# Fitting a minibinder to the helical face of a DUF1844 protein

The target, a DUF1844 domain-containing protein from an Acidimicrobiaceae bacterium, offers a mostly helical surface on which leucines, isoleucines and aromatic rings lie among acidic and polar side chains. The chemical problem for a 74-residue minibinder is to cover the nonpolar groups without stranding their polar neighbours away from water. Every structure and binding outcome here comes from computation, not experiment.

Target sequence: MSTLWTPDGERPVPPPKKEQNPPQENGASEPTTEEVRNAEASVEQLRKELLDAAAEDVVTNHCYGLFELAAIYLSATPPKLKDASLAIDALSAITEGLKGRLGMAEAEVQEALSQLKLAFVQISAIKEKPDEKA

Starting binder: SVAEAFVEAYIQIQNSNTEEAREAARQFFELLRGATEERLREVEGTDEEEAIILRVLITISDLMIEHFSRPLNQ

The binder presents its first and third helices and the loops that follow them. Each round applies one or more swaps to the best design so far and is judged against it.

## Round 1: N17F and I60G

Predicted affinity after N17F and I60G stands above that of the starting design. In the binder's first loop, Asn17 only grazes the target, whereas Phe17 rests against its Leu46, Glu49 and Leu50, plausibly because a ring suits the leucines better than an amide does. In helix 3, Gly60 gives up Ile60's packing on the target's Tyr64 and Phe67. Elsewhere, the binder's His67 gains a hydrogen bond to target Asn61, while its Gln14 and Asn73 each lose one. The swaps share the credit, and both carry forward.

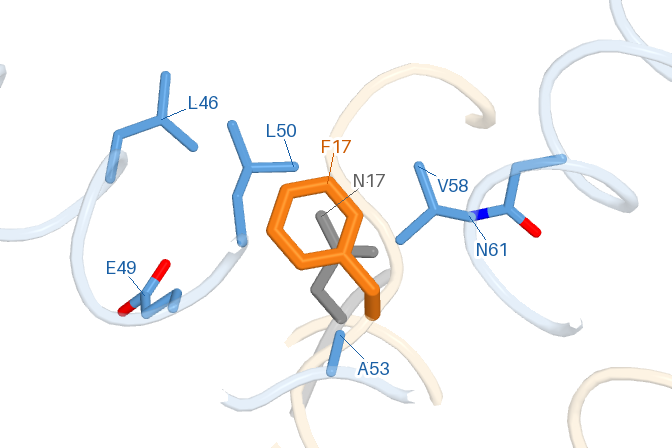
N17F near target Leu46, Glu49 and Leu50, with the old side chain gray, the new one orange and target residues blue. These views use one predicted model apiece and draw its polar contacts as dashes; only those that persist from model to model count as bonds in the text.

## Round 2: F6Y, H67K and R70E

The F6Y/H67K/R70E variant, set against the best design so far, is a far weaker predicted binder and is dropped. No reliable pose emerges, so only the old contacts offer clues. The binder's Phe6 lies on target Ala71, Ile72 and Ser75, its His67 bonds to Asn61, and its Arg70 forms a salt bridge with Glu108. Reversing that last charge probably turns attraction into repulsion, though no swap is isolated.

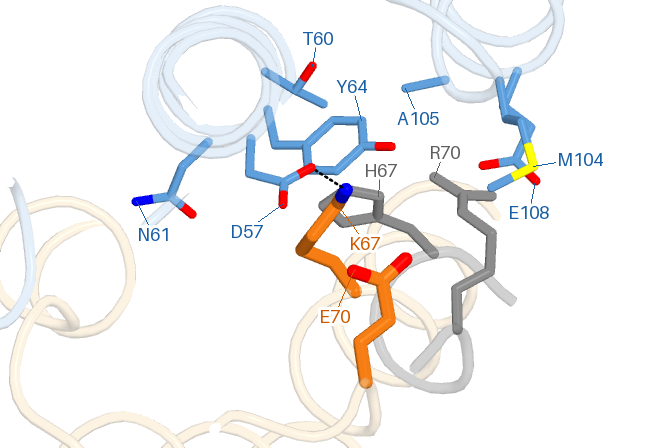
H67K and R70E, with target Asn61, Tyr64 and Glu108.

## Round 3: T59R

Here T59R raises predicted binding. In helix 3, Thr59 simply touches the target's Gln115; Arg59 keeps that contact and reaches Glu111 to form a salt bridge. The long, positive side chain seems well matched to this acidic patch, even though the binder's Ile53 slips off target Leu74. Arg59 is retained.

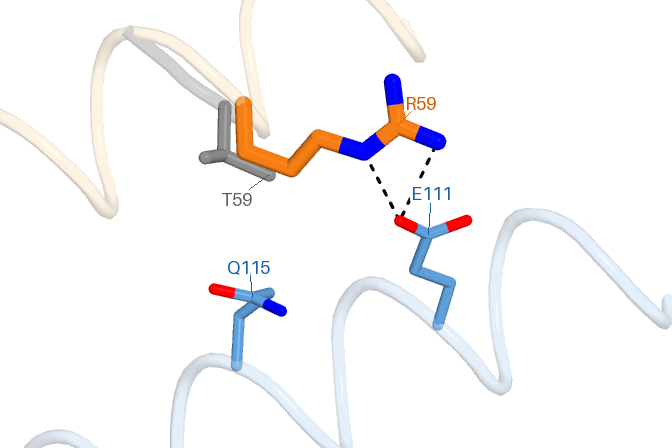
T59R beside target Glu111 and Gln115.

## Round 4: T18S, R59V and H67Y

Modelled affinity after T18S, R59V and H67Y falls far below that of the best design so far. The smaller Ser18 in the binder's loop scarcely reaches target Glu49, and Val59 keeps Gln115 but forfeits the Glu111 salt bridge. Tyr67 preserves the histidine's contacts and adds a hydrogen bond to the backbone of target Asp57. The lost charge pair is a plausible cause, but the swaps cannot be separated, and none is kept.

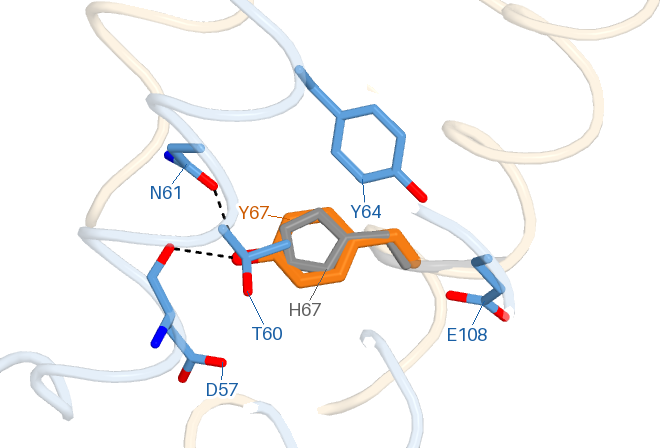
H67Y among target Asp57, Thr60, Asn61 and Tyr64.

## Round 5: F17P and H67I

The F17P/H67I variant is predicted to bind far more weakly, and it is discarded without a trustworthy pose. Proline removes the binder ring that lies on target Leu50 and constrains the loop, while isoleucine cannot supply His67's hydrogen bond to target Asn61. Either loss could matter.

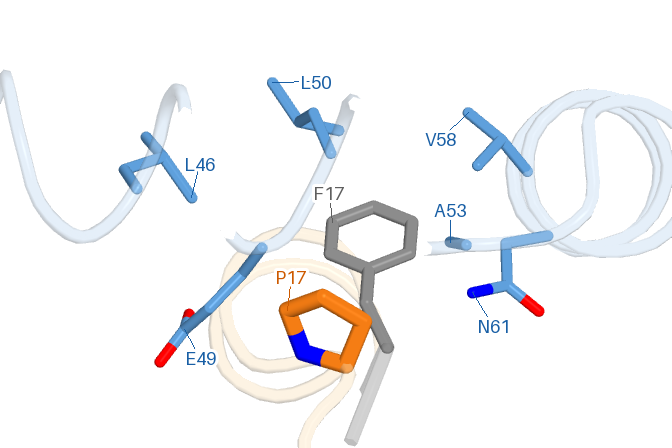
F17P overlaid on the earlier design's pose, near target Leu46, Glu49 and Leu50.

## Round 6: L63N and H67T

Together L63N and H67T sharply lower computed binding and are not kept. The binder's Leu63 sits among the target's Tyr64, Glu108, Glu111 and Ala112, where a polar amide may be a poor substitute. Threonine is probably too short to span His67's contacts with target Thr60, Asn61 and Tyr64. The pose is too uncertain to check either idea.

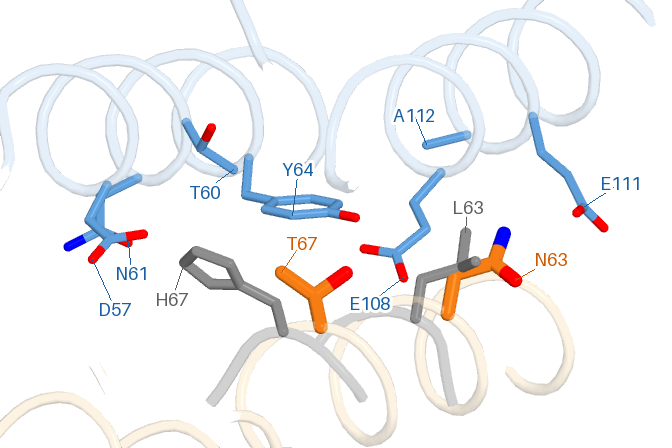
L63N and H67T overlaid on the earlier design's pose, with target Asn61, Tyr64, Glu108 and Ala112.

## Round 7: L57F

Predicted affinity after L57F stands roughly level with that of the best design so far. In helix 3, Leu57 only brushes the target's Glu68, and the larger Phe57 packs against it. A ring beside an acidic side chain apparently earns little, and the swap is not adopted.

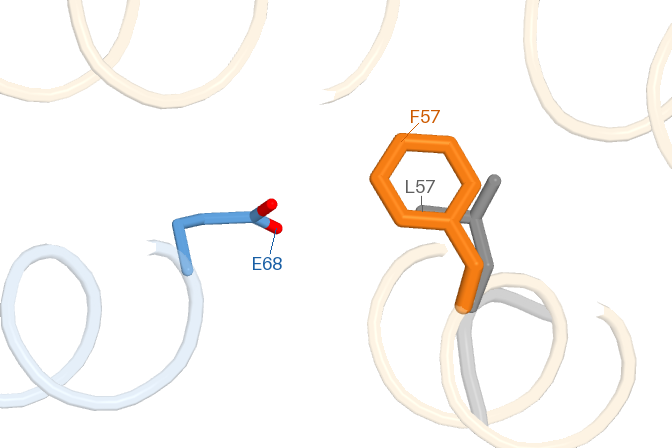
L57F next to target Glu68.

## Round 8: A3M and T18V

The A3M/T18V variant is a weaker binder in the model and is set aside. Met3, in helix 1, reaches target Ser75, and Val18 touches target Glu49 just as threonine does. Meanwhile, the binder's Phe6 leaves Ala71, Ile72 and Ser75 for Glu68. That shift may outweigh small gains along helix 3, though which swap causes it is unclear.

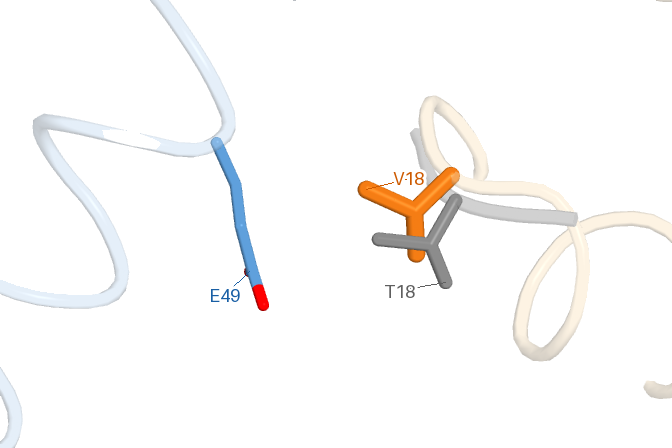
T18V beside target Glu49.

## Round 9: A3R, Y10L and F68Q

Here A3R, Y10L and F68Q greatly lower predicted binding, and all are dropped. The binder's Arg3 adds hydrogen bonds to target Thr77 and the Ser75 backbone. However, Leu10 keeps only target Gly65 and Glu68, losing Tyr10's contact with Ile72, and Gln68 loses a faint touch on target Asn61. The binder's Met64 also parts from target Phe67 and Glu68. New peripheral hydrogen bonds seem not to repay lost central packing.

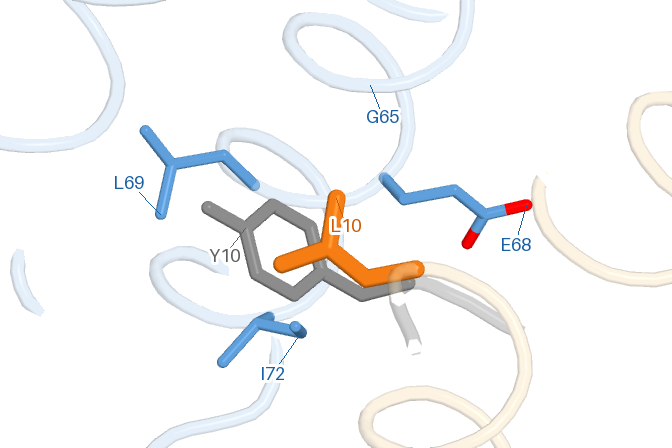
Y10L with target Gly65, Glu68, Leu69 and Ile72.

## Round 10: I52E and R59E

Computed affinity after I52E and R59E lies far below that of the best design so far, and the pair is rejected with no dependable pose. Glu52 puts a charge where the binder's isoleucine meets target Ala119, Gln122 and Ile123. Glu59 would face the like charge of target Glu111. Both are plausible liabilities.

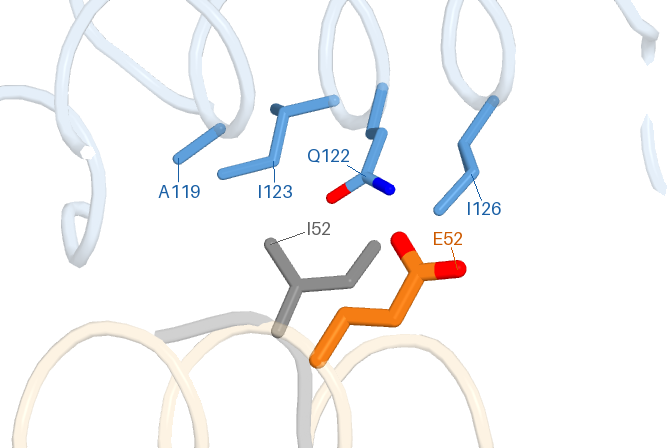
I52E overlaid on the earlier design's pose, near target Ala119, Gln122 and Ile123.

## Round 11: Y10F

The Y10F variant is a weaker predicted binder, so Tyr10 stays. Without the hydroxyl, this helix 1 ring still covers target Gly65 and Glu68 but exchanges Ile72 for Leu69. Tyrosine makes no identified hydrogen bond here, so the contacts do not fully explain the preference.

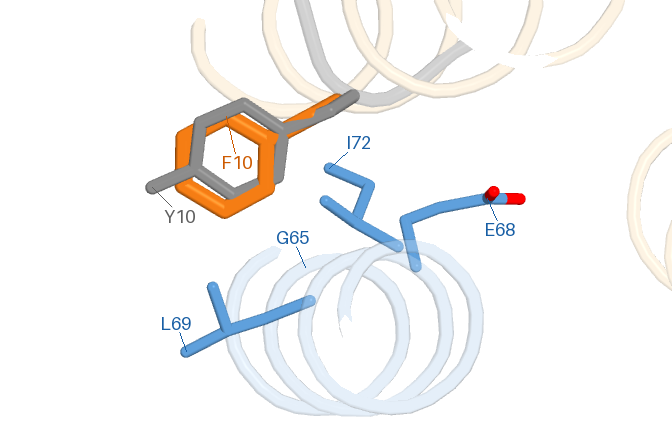
Y10F with target Gly65, Glu68, Leu69 and Ile72.

## Round 12: I52A and L63I

In combination, I52A and L63I steeply lower modelled binding, leave the pose unresolved and are discarded. Ala52 offers much less surface to target Ala119, Gln122 and Ile123. Ile63 is as nonpolar as leucine but branches nearer the backbone, and may fit less well between target Tyr64 and Ala112. Their separate costs are unknown.

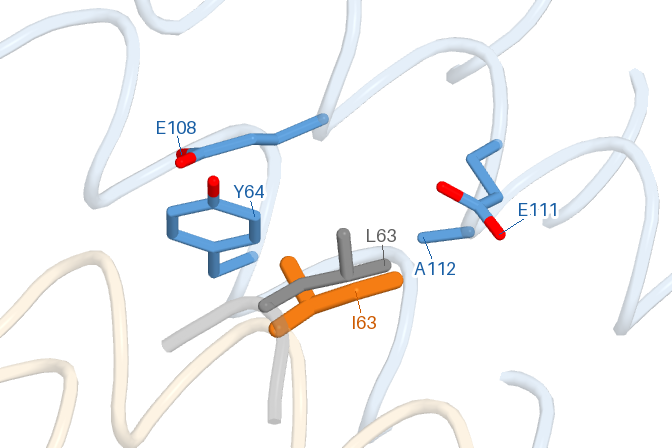
L63I among target Tyr64, Glu108, Glu111 and Ala112.

## Round 13: E48G

Predicted affinity after E48G stands below that of the best design so far. Glu48, early in helix 3, leans on the target's Ile126, presumably through its methylene groups. Glycine almost abolishes that contact and may also loosen the helix, so the glutamate stays.

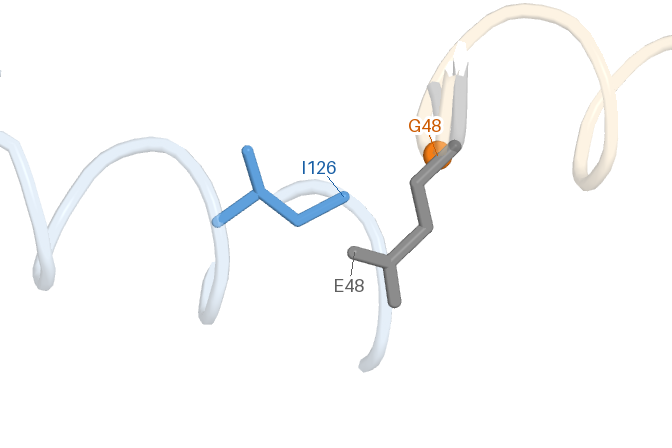
E48G beside target Ile126, with the old binder overlaid on the new pose.

## Round 14: I52E, H67F and L72Y

The I52E/H67F/L72Y variant is expected to bind far more weakly and is not pursued; no credible pose is found. Glu52 again brings charge to a largely nonpolar patch, and Phe67 cannot hydrogen-bond to target Asn61. Tyr72 replaces a leucine in the binder's tail that hardly meets target Asp57, so the first two swaps are the likelier causes.

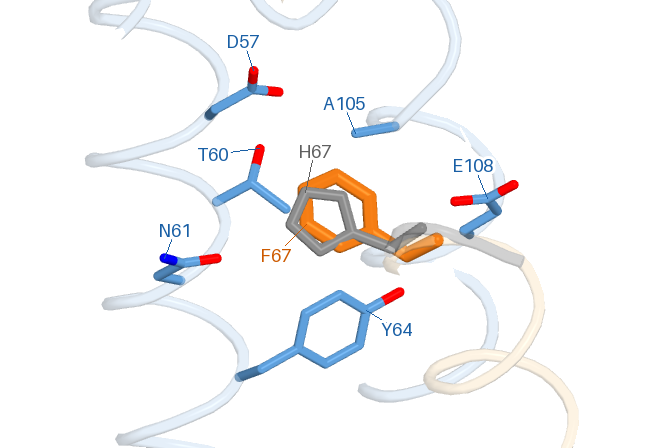
H67F overlaid on the earlier design's pose, near target Thr60, Asn61 and Tyr64.

## Round 15: F17P, A25L and G34E

Here F17P, A25L and G34E markedly lower predicted binding, give no reliable pose and are dropped. The binder's Ala25 and Gly34 lie in helix 2 and have no lasting contact with the target. Suspicion therefore falls on the loss of its Phe17 from target Leu50, although an effect on the fold remains possible.

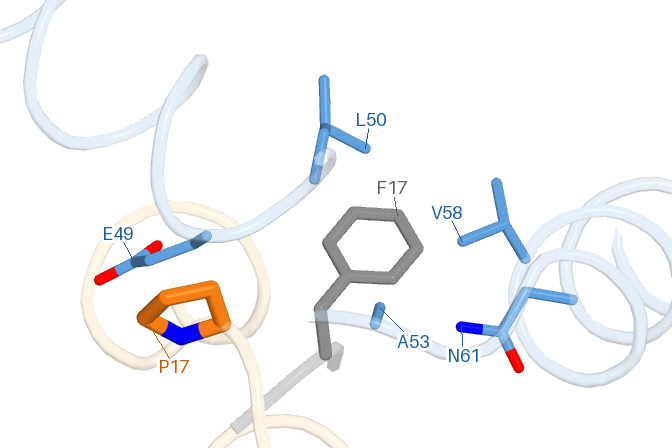
F17P overlaid on the earlier design's pose, near target Leu50, Ala53 and Val58.

## Round 16: F17A

Computed affinity after F17A stands far below that of the best design so far. The binder's Phe17 packs against target Leu50, whereas alanine only skims Leu50 and Ala53. This lone swap suggests that the ring's nonpolar bulk matters, consistent with both proline variants. Phe17 stays.

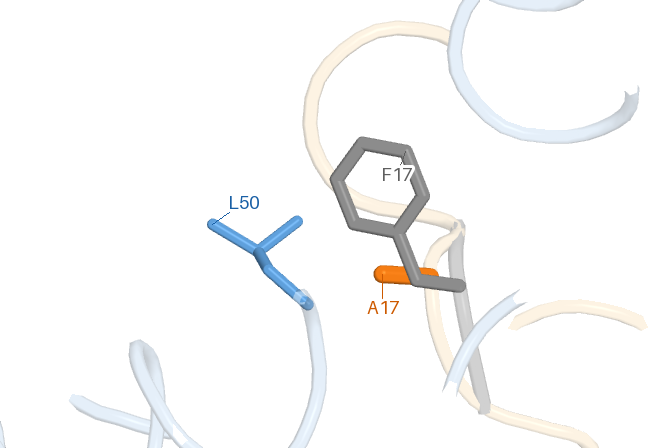
F17A beside target Leu50, with the old binder overlaid on the new pose.

## Round 17: F6Y, E49I and L57F

The F6Y/E49I/L57F variant, set against the best design so far, is a stronger predicted binder, and all three swaps are kept. The binder's Glu49 makes only glancing contacts, whereas Ile49 settles on target Ile123 and Ile126, a natural nonpolar match. Tyr6 largely withdraws from the target, and Phe57 takes over its former partners Ala71 and Ile72. Since L57F alone changes little, the gain may come from Ile49, from this exchange of rings, or from both.

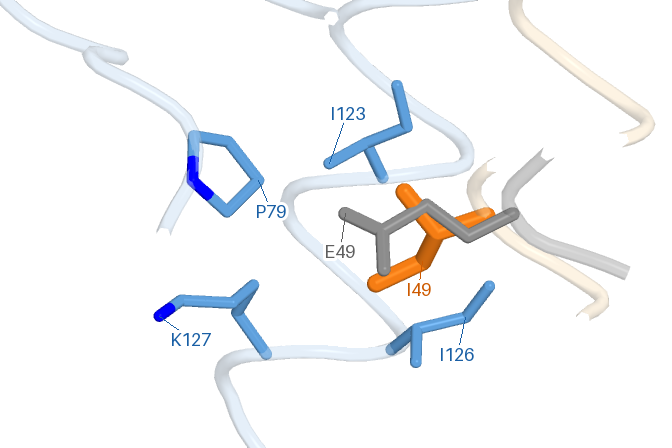
E49I with target Pro79, Ile123, Ile126 and Lys127.

## What the target asks of a binder

The best design overall combines F6Y, N17F, E49I, L57F, T59R and I60G. It has a confidently modelled interface and is predicted to bind far better than the start.

Final binder: SVAEAYVEAYIQIQNSFTEEAREAARQFFELLRGATEERLREVEGTDEIEAIILRVFIRGSDLMIEHFSRPLNQ

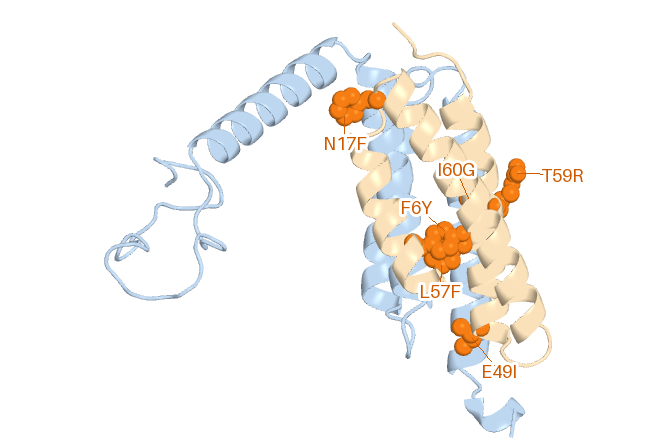
The final complex, with the target pale blue, the binder pale orange and side chains that differ from the start as orange spheres.

The predictions most clearly favor a large nonpolar ring at binder position 17 over target Leu50, arginine at 59 opposite Glu111, tyrosine at 10 over Gly65 and Glu68, and a side chain at 48 that reaches Ile126. Single swaps support each of these.

Combined swaps point, less certainly, to isoleucines at binder positions 49 and 52 around target Ile123, a ring at 57 on Ala71 and Ile72, leucine at 63 and histidine at 67 beside target Tyr64, and arginine at 70 facing Glu108. Every variant replacing His67 fares far worse, though each also carries other changes.

The predictions disfavor shrinking these side chains, placing charge at binder position 52, and setting acids opposite the target's Glu108 and Glu111.